# Shaping a minibinder against SdhE

A phenylalanine flanked by acidic residues sits in a loop of the target, the bacterial FAD assembly factor SdhE. An 83-residue minibinder lies against this loop and the neighboring helices, using its own helices 1 and 3 and a connecting loop. None of these binders was made or tested, so every structure and outcome is computed rather than measured.

Target sequence: MRRYILGAHANIEKDRGLDDRRKRLLYRANHCGMKENDVLLGRFAHARLPELSEGEVDLFENIMNHSDNDLYNWLTGREPTPDFVDSPVLRQIKEFNEKS

Starting binder: SLEEEIKEIKELIEESKKKAKKNKEILKELKNAKPDEYGKKLKKYGMKNEKEVEALKNFLKATDSYIKYLEELYKEKKKKLNQ

Structure prediction before any mutation:
């Protein structure tokens, strides 16, 4: 079982829908400072944010607090991901974009 | 199956706890660093500045939240399995 899908698989998390926090995060993911990041983060957020657990949403929000340039370099593999950024949600974003 | 889900949740809990322990030790090492060693330790762990040390602290908070979620999920599924 893939890590992120376990949270979405839980009955508790499936019944929440998009609350105000997730709506704000979706807006942020689609309005990054870079067009490339709008695609990398926005597409993931649109597809997966409704299904993420609260803990996974916390991890997603933490990722979005990094600079646009760092996020671009990490998500595209131009730079290695530091240990303090490398979370299950970051890996999900990378995997999501590798399959597109 | 419910049993496979429970096993996977337990594995995620253990992995997340291991990552949290590792990152807590990094933060402790930075707090205890002498001023002339601090910059080298930041670089050792891939941190560029104090904003990234704050990102490490926030990462730990988010990881703790994720672990708590997984532990509650584990309890709920174990209860269902035992019914």
């Amino acid at each position: 079982m893939r890590r992120y899908i376990l949270g979405a698989h839980a009955n508790i998390e499936k019944d929440r829908g998009l609350d105000d926090r997730r709506k704000r995060l979706l807006y942020r993911a689609n309005h990054c400072g870079m067009k490339e990041n709008d695609v990398l983060l926005g597409r993931f957020a649109h597809a997966r944010l409704p299904e993420l657990s609260e803990g996974e949403v916390d991890l997603f929000e933490n990722i979005m607090n990094h600079s646009d340039n760092d996020l671009y370099n990490w998500l595209t593999g131009r730079e290695p991901t530091p240990d303090f950024v490398d979370s299950p949600v970051l890996r999900q974003i990378k995997e999501f974009n590798e399959k597109s | 199956s419910l049993e496979e889900e429970i096993k996977e949740i337990k594995e995620l809990i253990e992995e997340s706890k291991k990552k949290a322990k590792k990152n807590k030790e990094i933060l402790k090492e930075l707090k205890n660093a002498k001023p002339d060693e601090y910059g080298k330790k930041l670089k050792k762990y891939g941190m560029k500045n104090e904003k990234e040390v704050e990102a490490l602290k926030n990462f730990l908070k988010a990881t703790d939240s994720y672990i708590k979620y997984l532990e509650e999920l584990y309890k709920e599924k174990k209860k269902k399995l035992n019914q």

Each step changes the running best, initially the starting binder, and is compared with it. All changes are in the binder.

## Helix 3 and the flanking helix 1

Step 1. Binder A55, in helix 3, only grazes target N62 and H66. What does A55->S do?

Prediction: The design ranks far better and becomes the running best. S55 hydrogen-bonds to both residues and packs against target F84, while binder N23 gains contacts with target D83 and F84. The small hydroxyl probably satisfies polar partners that a methyl group cannot.

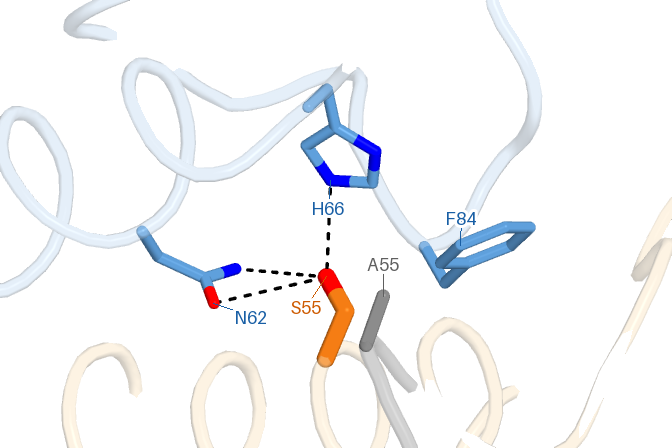
A55->S beside target N62, H66 and F84, with the old side chain gray, the new one orange and target residues blue. The close-ups each come from a single predicted structure, whose polar contacts are dashed; the text goes by what most predictions agree on, which may be fewer bonds.

Step 2. Binder E15, in helix 1, forms salt bridges with target R3 and R91. How does E15->D fare?

Prediction: Predicted binding is essentially unchanged, and E15 stays. The shorter aspartate makes no lasting contact, suggesting that these bridges contribute little.

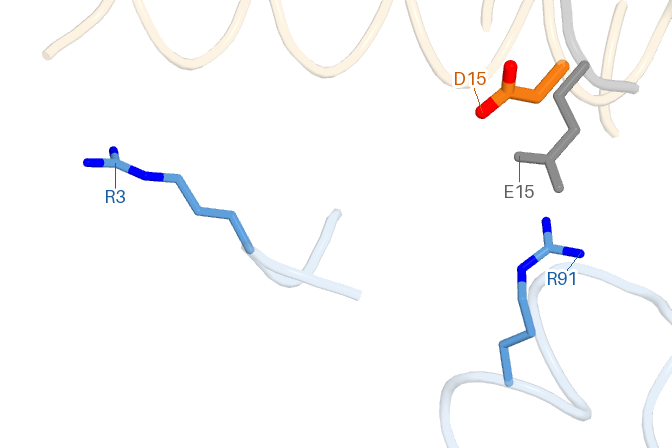
E15->D with target R3 and R91.

Step 3. Binder E8, in helix 1, brushes target R2, while E52, in helix 3, rests against target F84 near the like-charged D70. What follows from E8->V with E52->L?

Prediction: The pair brings a large predicted loss and is dropped. The binder cannot be placed reliably, so contacts offer no explanation and neither change can be singled out.

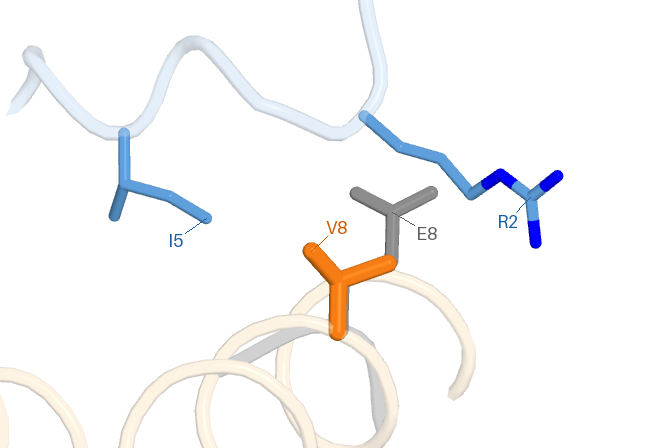
E8->V near target R2 and I5, with the variant overlaid on the earlier pose.

Step 4. Binder L56, in helix 3, packs against target F84. How does L56->V compare?

Prediction: It ranks worse, so leucine stays. Valine still touches F84, but binder S55 loses its backbone hydrogen bond to target N62, and binder F59 leaves target S87. The shorter, beta-branched side chain may seat the helix differently.

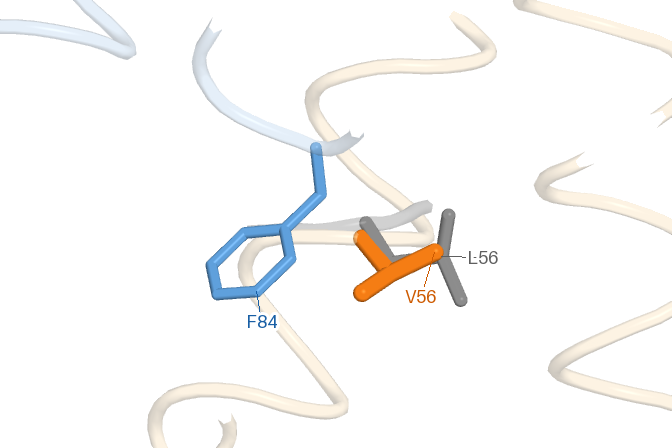
L56->V beside target F84.

Step 5. Binder T63, in helix 3, lightly touches target L59. What is the effect of T63->W?

Prediction: Predicted binding is weaker, and T63 is retained. Tryptophan reaches target L59, S87 and P88, and binder S65 bonds to target D58. However, binder E15 loses target R91, and binder N23 loses target D83 and F84. The bulky ring may gain its contacts by displacing helix 1.

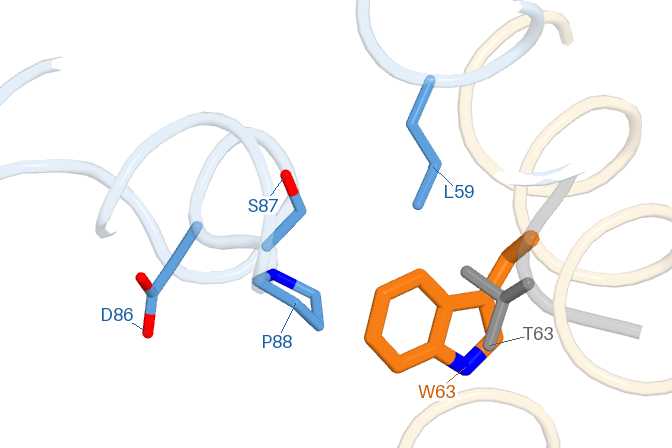
T63->W among target L59, D86, S87 and P88.

## The target's acidic loop and its surroundings

Step 6. Binder K19, in helix 1, forms salt bridges with target D83 and D86 and packs against the latter. What happens with K19->S?

Prediction: The change is favored by the calculation and carried forward. Serine only skims D86, so the new contacts do not explain the gain. K19 lies near target R91 in the starting model, making relief of charge repulsion one possibility.

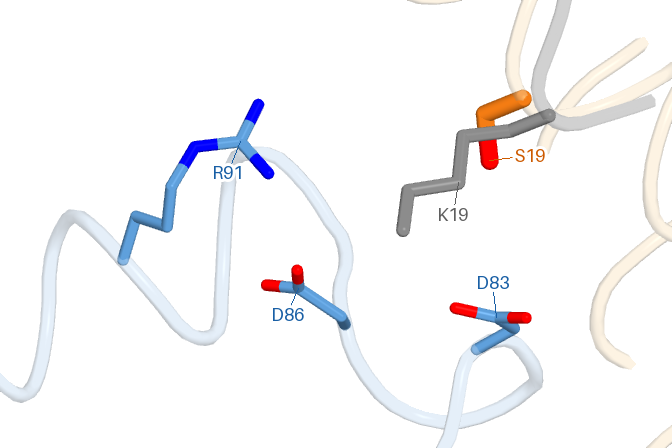
K19->S with target D83, D86 and R91.

Step 7. Binder S16, in helix 1, grazes target P88, and Y69, in helix 3, leans on target S53. How do S16->M and Y69->L fare together?

Prediction: Predicted binding is reduced, and neither is kept. Methionine packs against P88, but leucine scarcely reaches S53. Binder Y66 trades contact with target L59 for a hydrogen bond to target E56. Losing the ring at 69 may outweigh the added packing, though the two effects are not separated.

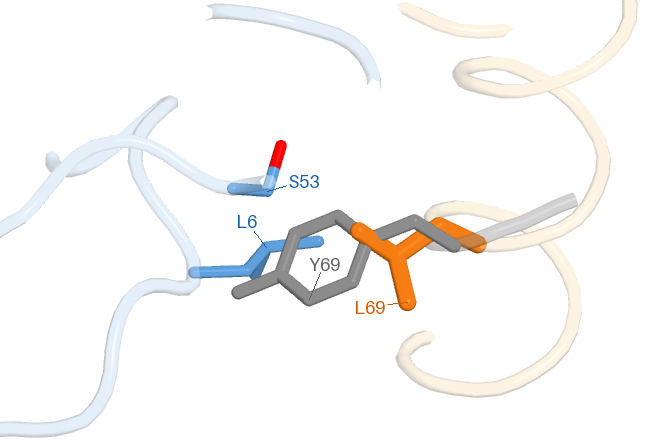
Y69->L near target L6 and S53.

Step 8. Binder K22, in helix 1, forms a salt bridge with target D83, while F59, in helix 3, contacts target L59, F84 and S87. What do K22->E and F59->Q do?

Prediction: The pair ranks worse and is set aside. E22 has no stable contact, Q59 replaces packing with hydrogen bonds to the backbone of target F84 and D86, and binder N23 loses its hold on the loop. An acid near D83, the missing ring or both could be responsible.

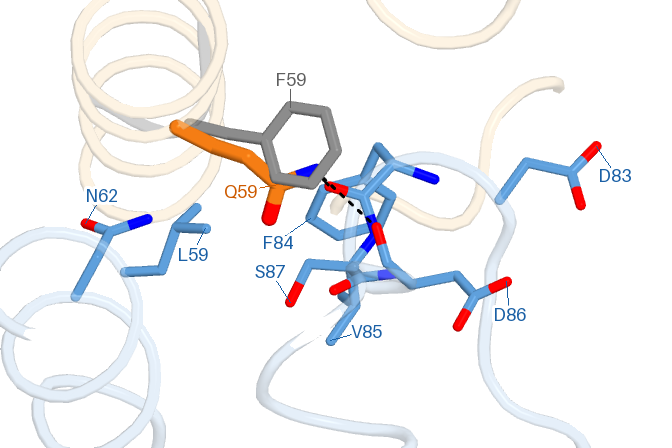
F59->Q with target L59, N62 and D83 through S87, the old binder overlaid on the new pose.

Step 9. Binder N23, in helix 1, nestles against target D83 and F84 and hydrogen-bonds to their backbone. How does N23->M rank?

Prediction: It ranks far worse, and asparagine remains. Methionine finds no steady partner, and binder S55 loses contact with F84. The loop's backbone seems to need a short polar group here, whose hydrogen bonds methionine cannot replace.

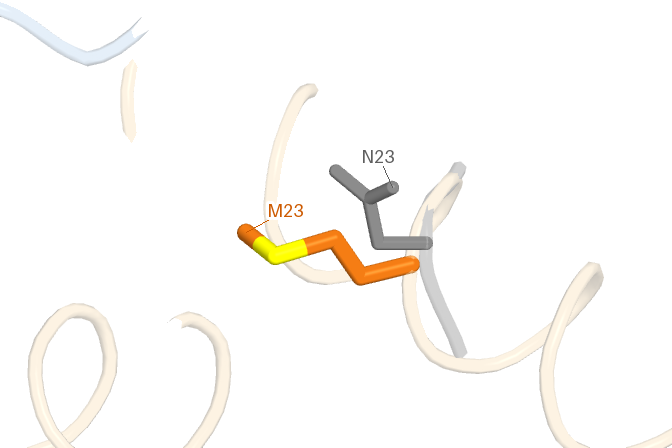
N23->M, with the old binder overlaid on the new pose and no target residue near enough to draw.

## Around target F84

Step 10. Binder M47, in the loop before helix 3, lies against target F84. What comes of M47->Q?

Prediction: Predicted binding is much weaker, so M47 stays. No dependable placement emerges from which to read contacts. Plausibly, a polar amide suits the aromatic ring less well than methionine's flexible, nonpolar chain.

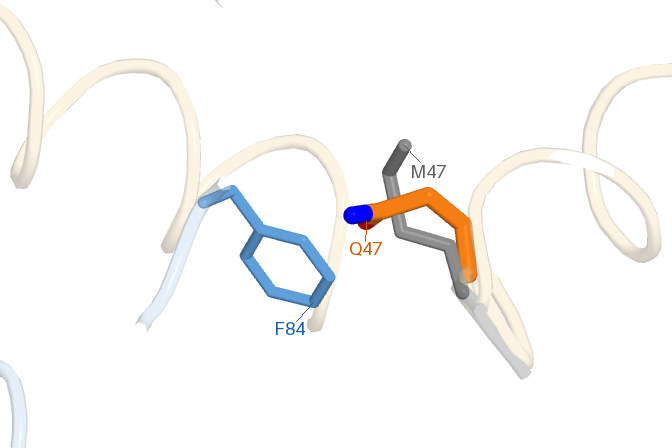
M47->Q beside target F84, with the variant overlaid on the earlier pose.

Step 11. In helix 3, binder S55 bonds to target N62 and H66 and touches F84, while binder N58 just brushes N62. What results from S55->A with N58->T?

Prediction: The calculation strongly disfavors the pair, which is discarded. A55 keeps only the backbone hydrogen bond to N62, and T58 remains a marginal contact. Step 1 points to the lost hydroxyl, although T58 may contribute.

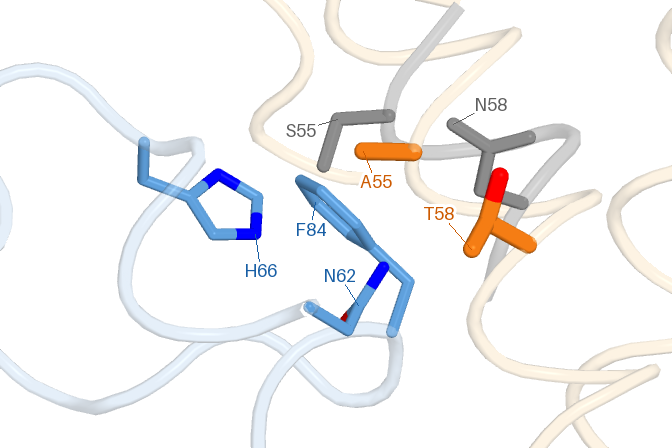
S55->A and N58->T with target N62, H66 and F84.

Step 12. Binder I26, in helix 1, grazes target D83, and binder F59 packs against target L59, F84 and S87. How do I26->T and F59->H fare?

Prediction: Predicted binding is improved, and both join the running best. T26 makes no lasting contact. H59 packs against target L59, F84 and V85 and hydrogen-bonds to the backbone of D86. Elsewhere, binder L12 gains target I5 and binder Y66 bonds to target E56, while N23 and Y66 lose some packing. Histidine may combine phenylalanine's ring packing with glutamine's hydrogen bonding, but its share of the gain is not isolated.

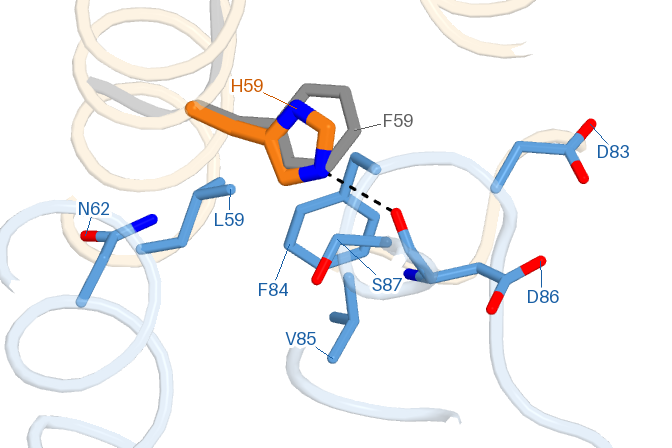
F59->H with target L59, N62 and D83 through S87, the old binder overlaid on the new pose.

## Target H66 and the helix 1 side

Step 13. Binder E52 hydrogen-bonds to target H66 and packs against H66 and F84, close to the acidic D70. What does E52->Y do?

Prediction: A large predicted loss follows, so E52 stays. Tyrosine bonds to D70 and still touches F84, but gives up H66, and binder H59 loses target L59. Glutamate's fit against H66 apparently matters more than the nearby like charge, which is also consistent with leucine in step 3.

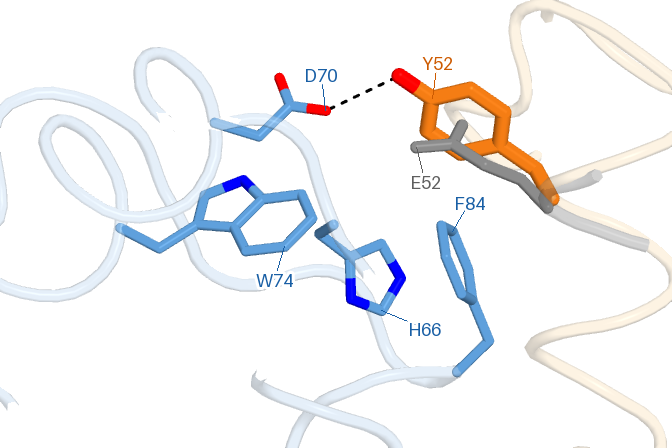
E52->Y among target H66, D70, W74 and F84.

Step 14. Binder S19 now has no stable contact, while E52 engages target H66 and F84. What if S19->N accompanies E52->Y?

Prediction: The combination ranks worse and is not kept. N19 bonds to the backbone of target D83 and D86, while binder K22 loses D83. Y52 bonds to target D70 and packs against F84 and H66. It still lacks the hydrogen bond to H66, but the retained packing may explain the milder loss.

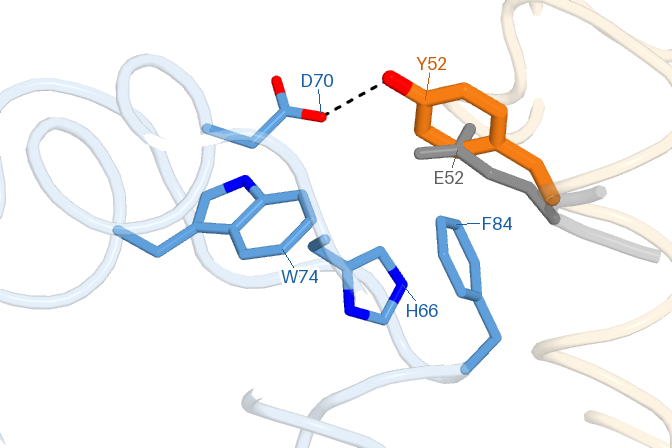
E52->Y in the paired variant, with target H66, D70, W74 and F84.

Step 15. With binder S19 lacking a steady partner, how does S19->N perform alone?

Prediction: It ranks about the same, and S19 remains. Asparagine again bonds to the backbone of target D83 and D86, but binder K22 loses its salt bridge and binder L12 leaves target I5. Gains and losses may cancel, which implicates tyrosine in step 14.

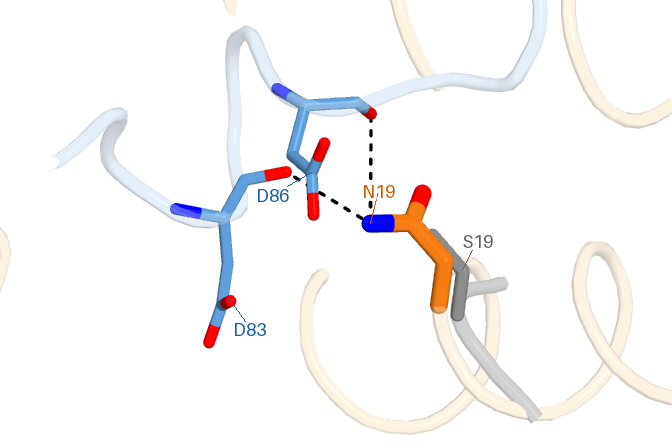
S19->N beside target D83 and D86.

Step 16. Binder S55 still links target N62, H66 and F84. What does S55->A do by itself?

Prediction: Predicted binding is sharply reduced, and serine stays. Alanine retains only the backbone bond to N62, and binder E52 also loses H66. The hydroxyl appears to support a shared network around that histidine.

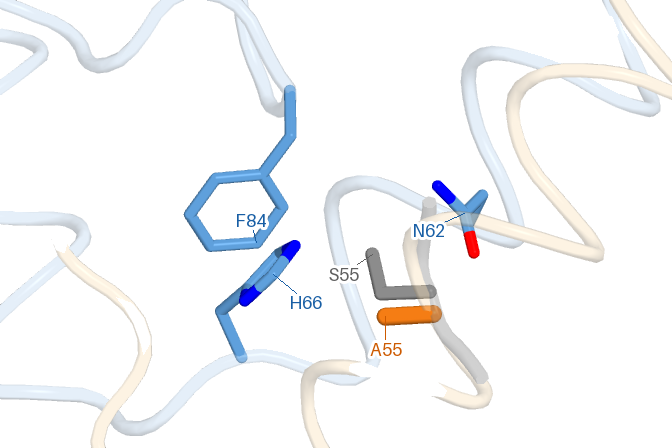
S55->A with target N62, H66 and F84.

Step 17. Binder K18, in helix 1, has no regular contact with the target. What follows from K18->E?

Prediction: The calculation shows no clear preference, so K18 is retained. Glutamate finds no partner either, probably explaining why the charge reversal is tolerated. Binder L12 loses target I5 at no evident cost.

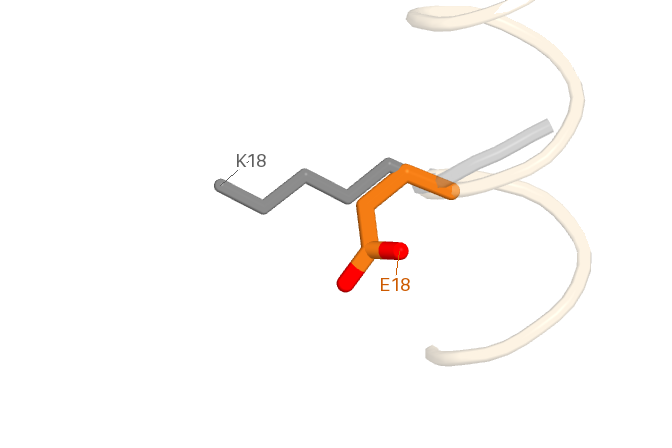
K18->E, with no target residue near enough to draw.

Step 18. Binder S55 hydrogen-bonds to target N62 and H66 while touching F84. How does S55->I compare?

Prediction: Isoleucine is disfavored by the calculation and dropped. It keeps the backbone bond to N62 and packs against target N65 and H66, but serine's side-chain bonds vanish, as do those from binder E52 to H66 and binder N23 to target D83. The added packing may partly compensate, since the loss is smaller than with alanine.

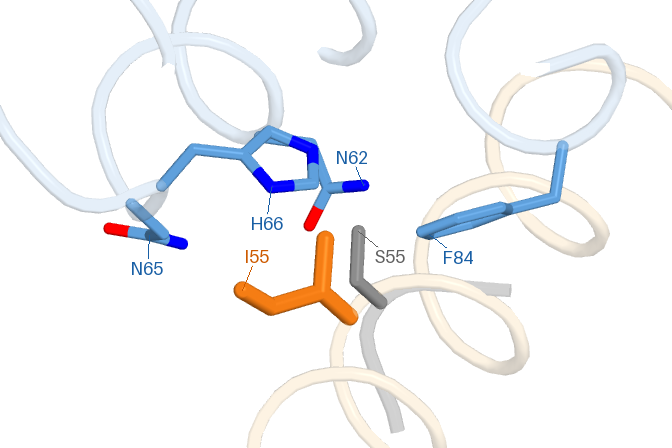
S55->I among target N62, N65, H66 and F84.

Step 19. Binder E15 pairs with target R91, and E76, in helix 3, skims target H9. What do E15->D and E76->S do?

Prediction: Predicted binding is about level, and neither is adopted. Both new residues lack lasting contacts, suggesting that these glutamates are peripheral.

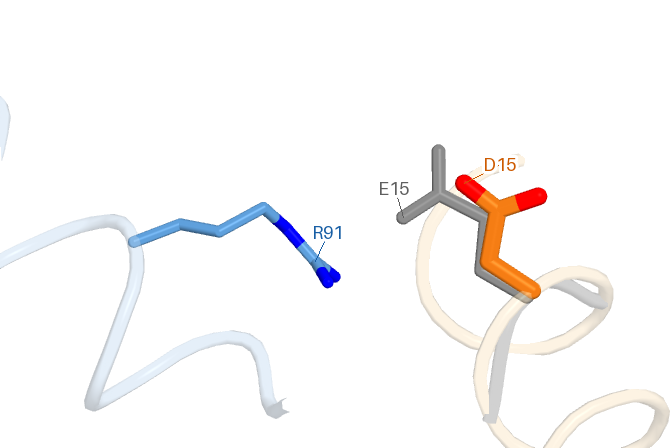
E15->D near target R91.

## The whole interface

The best design comes from step 12 and carries K19->S, I26->T, A55->S and F59->H. It ranks far better than the start, and its interface is modelled with confidence.

Final binder: SLEEEIKEIKELIEESKKSAKKNKETLKELKNAKPDEYGKKLKKYGMKNEKEVESLKNHLKATDSYIKYLEELYKEKKKKLNQ

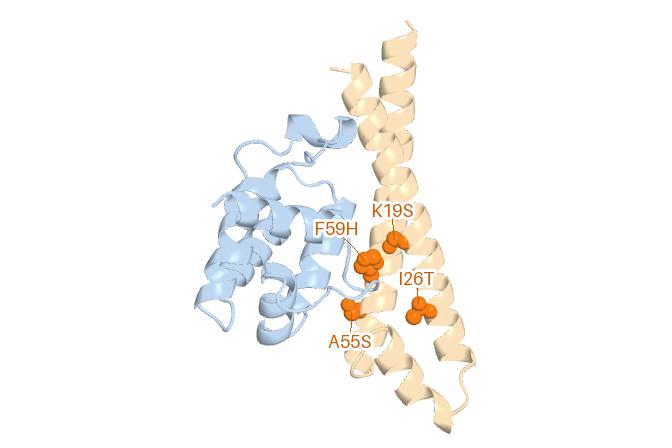
The final complex, with the target pale blue, the binder pale orange and side chains that differ from the start as orange spheres.

The predictions favor a binder that surrounds target F84 with nonpolar side chains, M47 and L56, and satisfies the polar groups beside it. That means a small hydroxyl at binder position 55 for target N62 and H66, glutamate at 52 for H66, and asparagine at 23 for the loop's backbone. At 59, a ring that also hydrogen-bonds looks suitable, though histidine is assessed only alongside T26. At 19, serine is favored over lysine, and the similarly neutral asparagine does about as well.

The calculation disfavors methionine at binder position 23, glutamine at 47, tyrosine at 52, alanine or isoleucine at 55, valine at 56 and tryptophan at 63. Positions 15, 18 and 76 tolerate the changes tried. Extra contacts alone do not ensure stronger predicted binding, especially when they disturb the arrangement around target F84 and H66.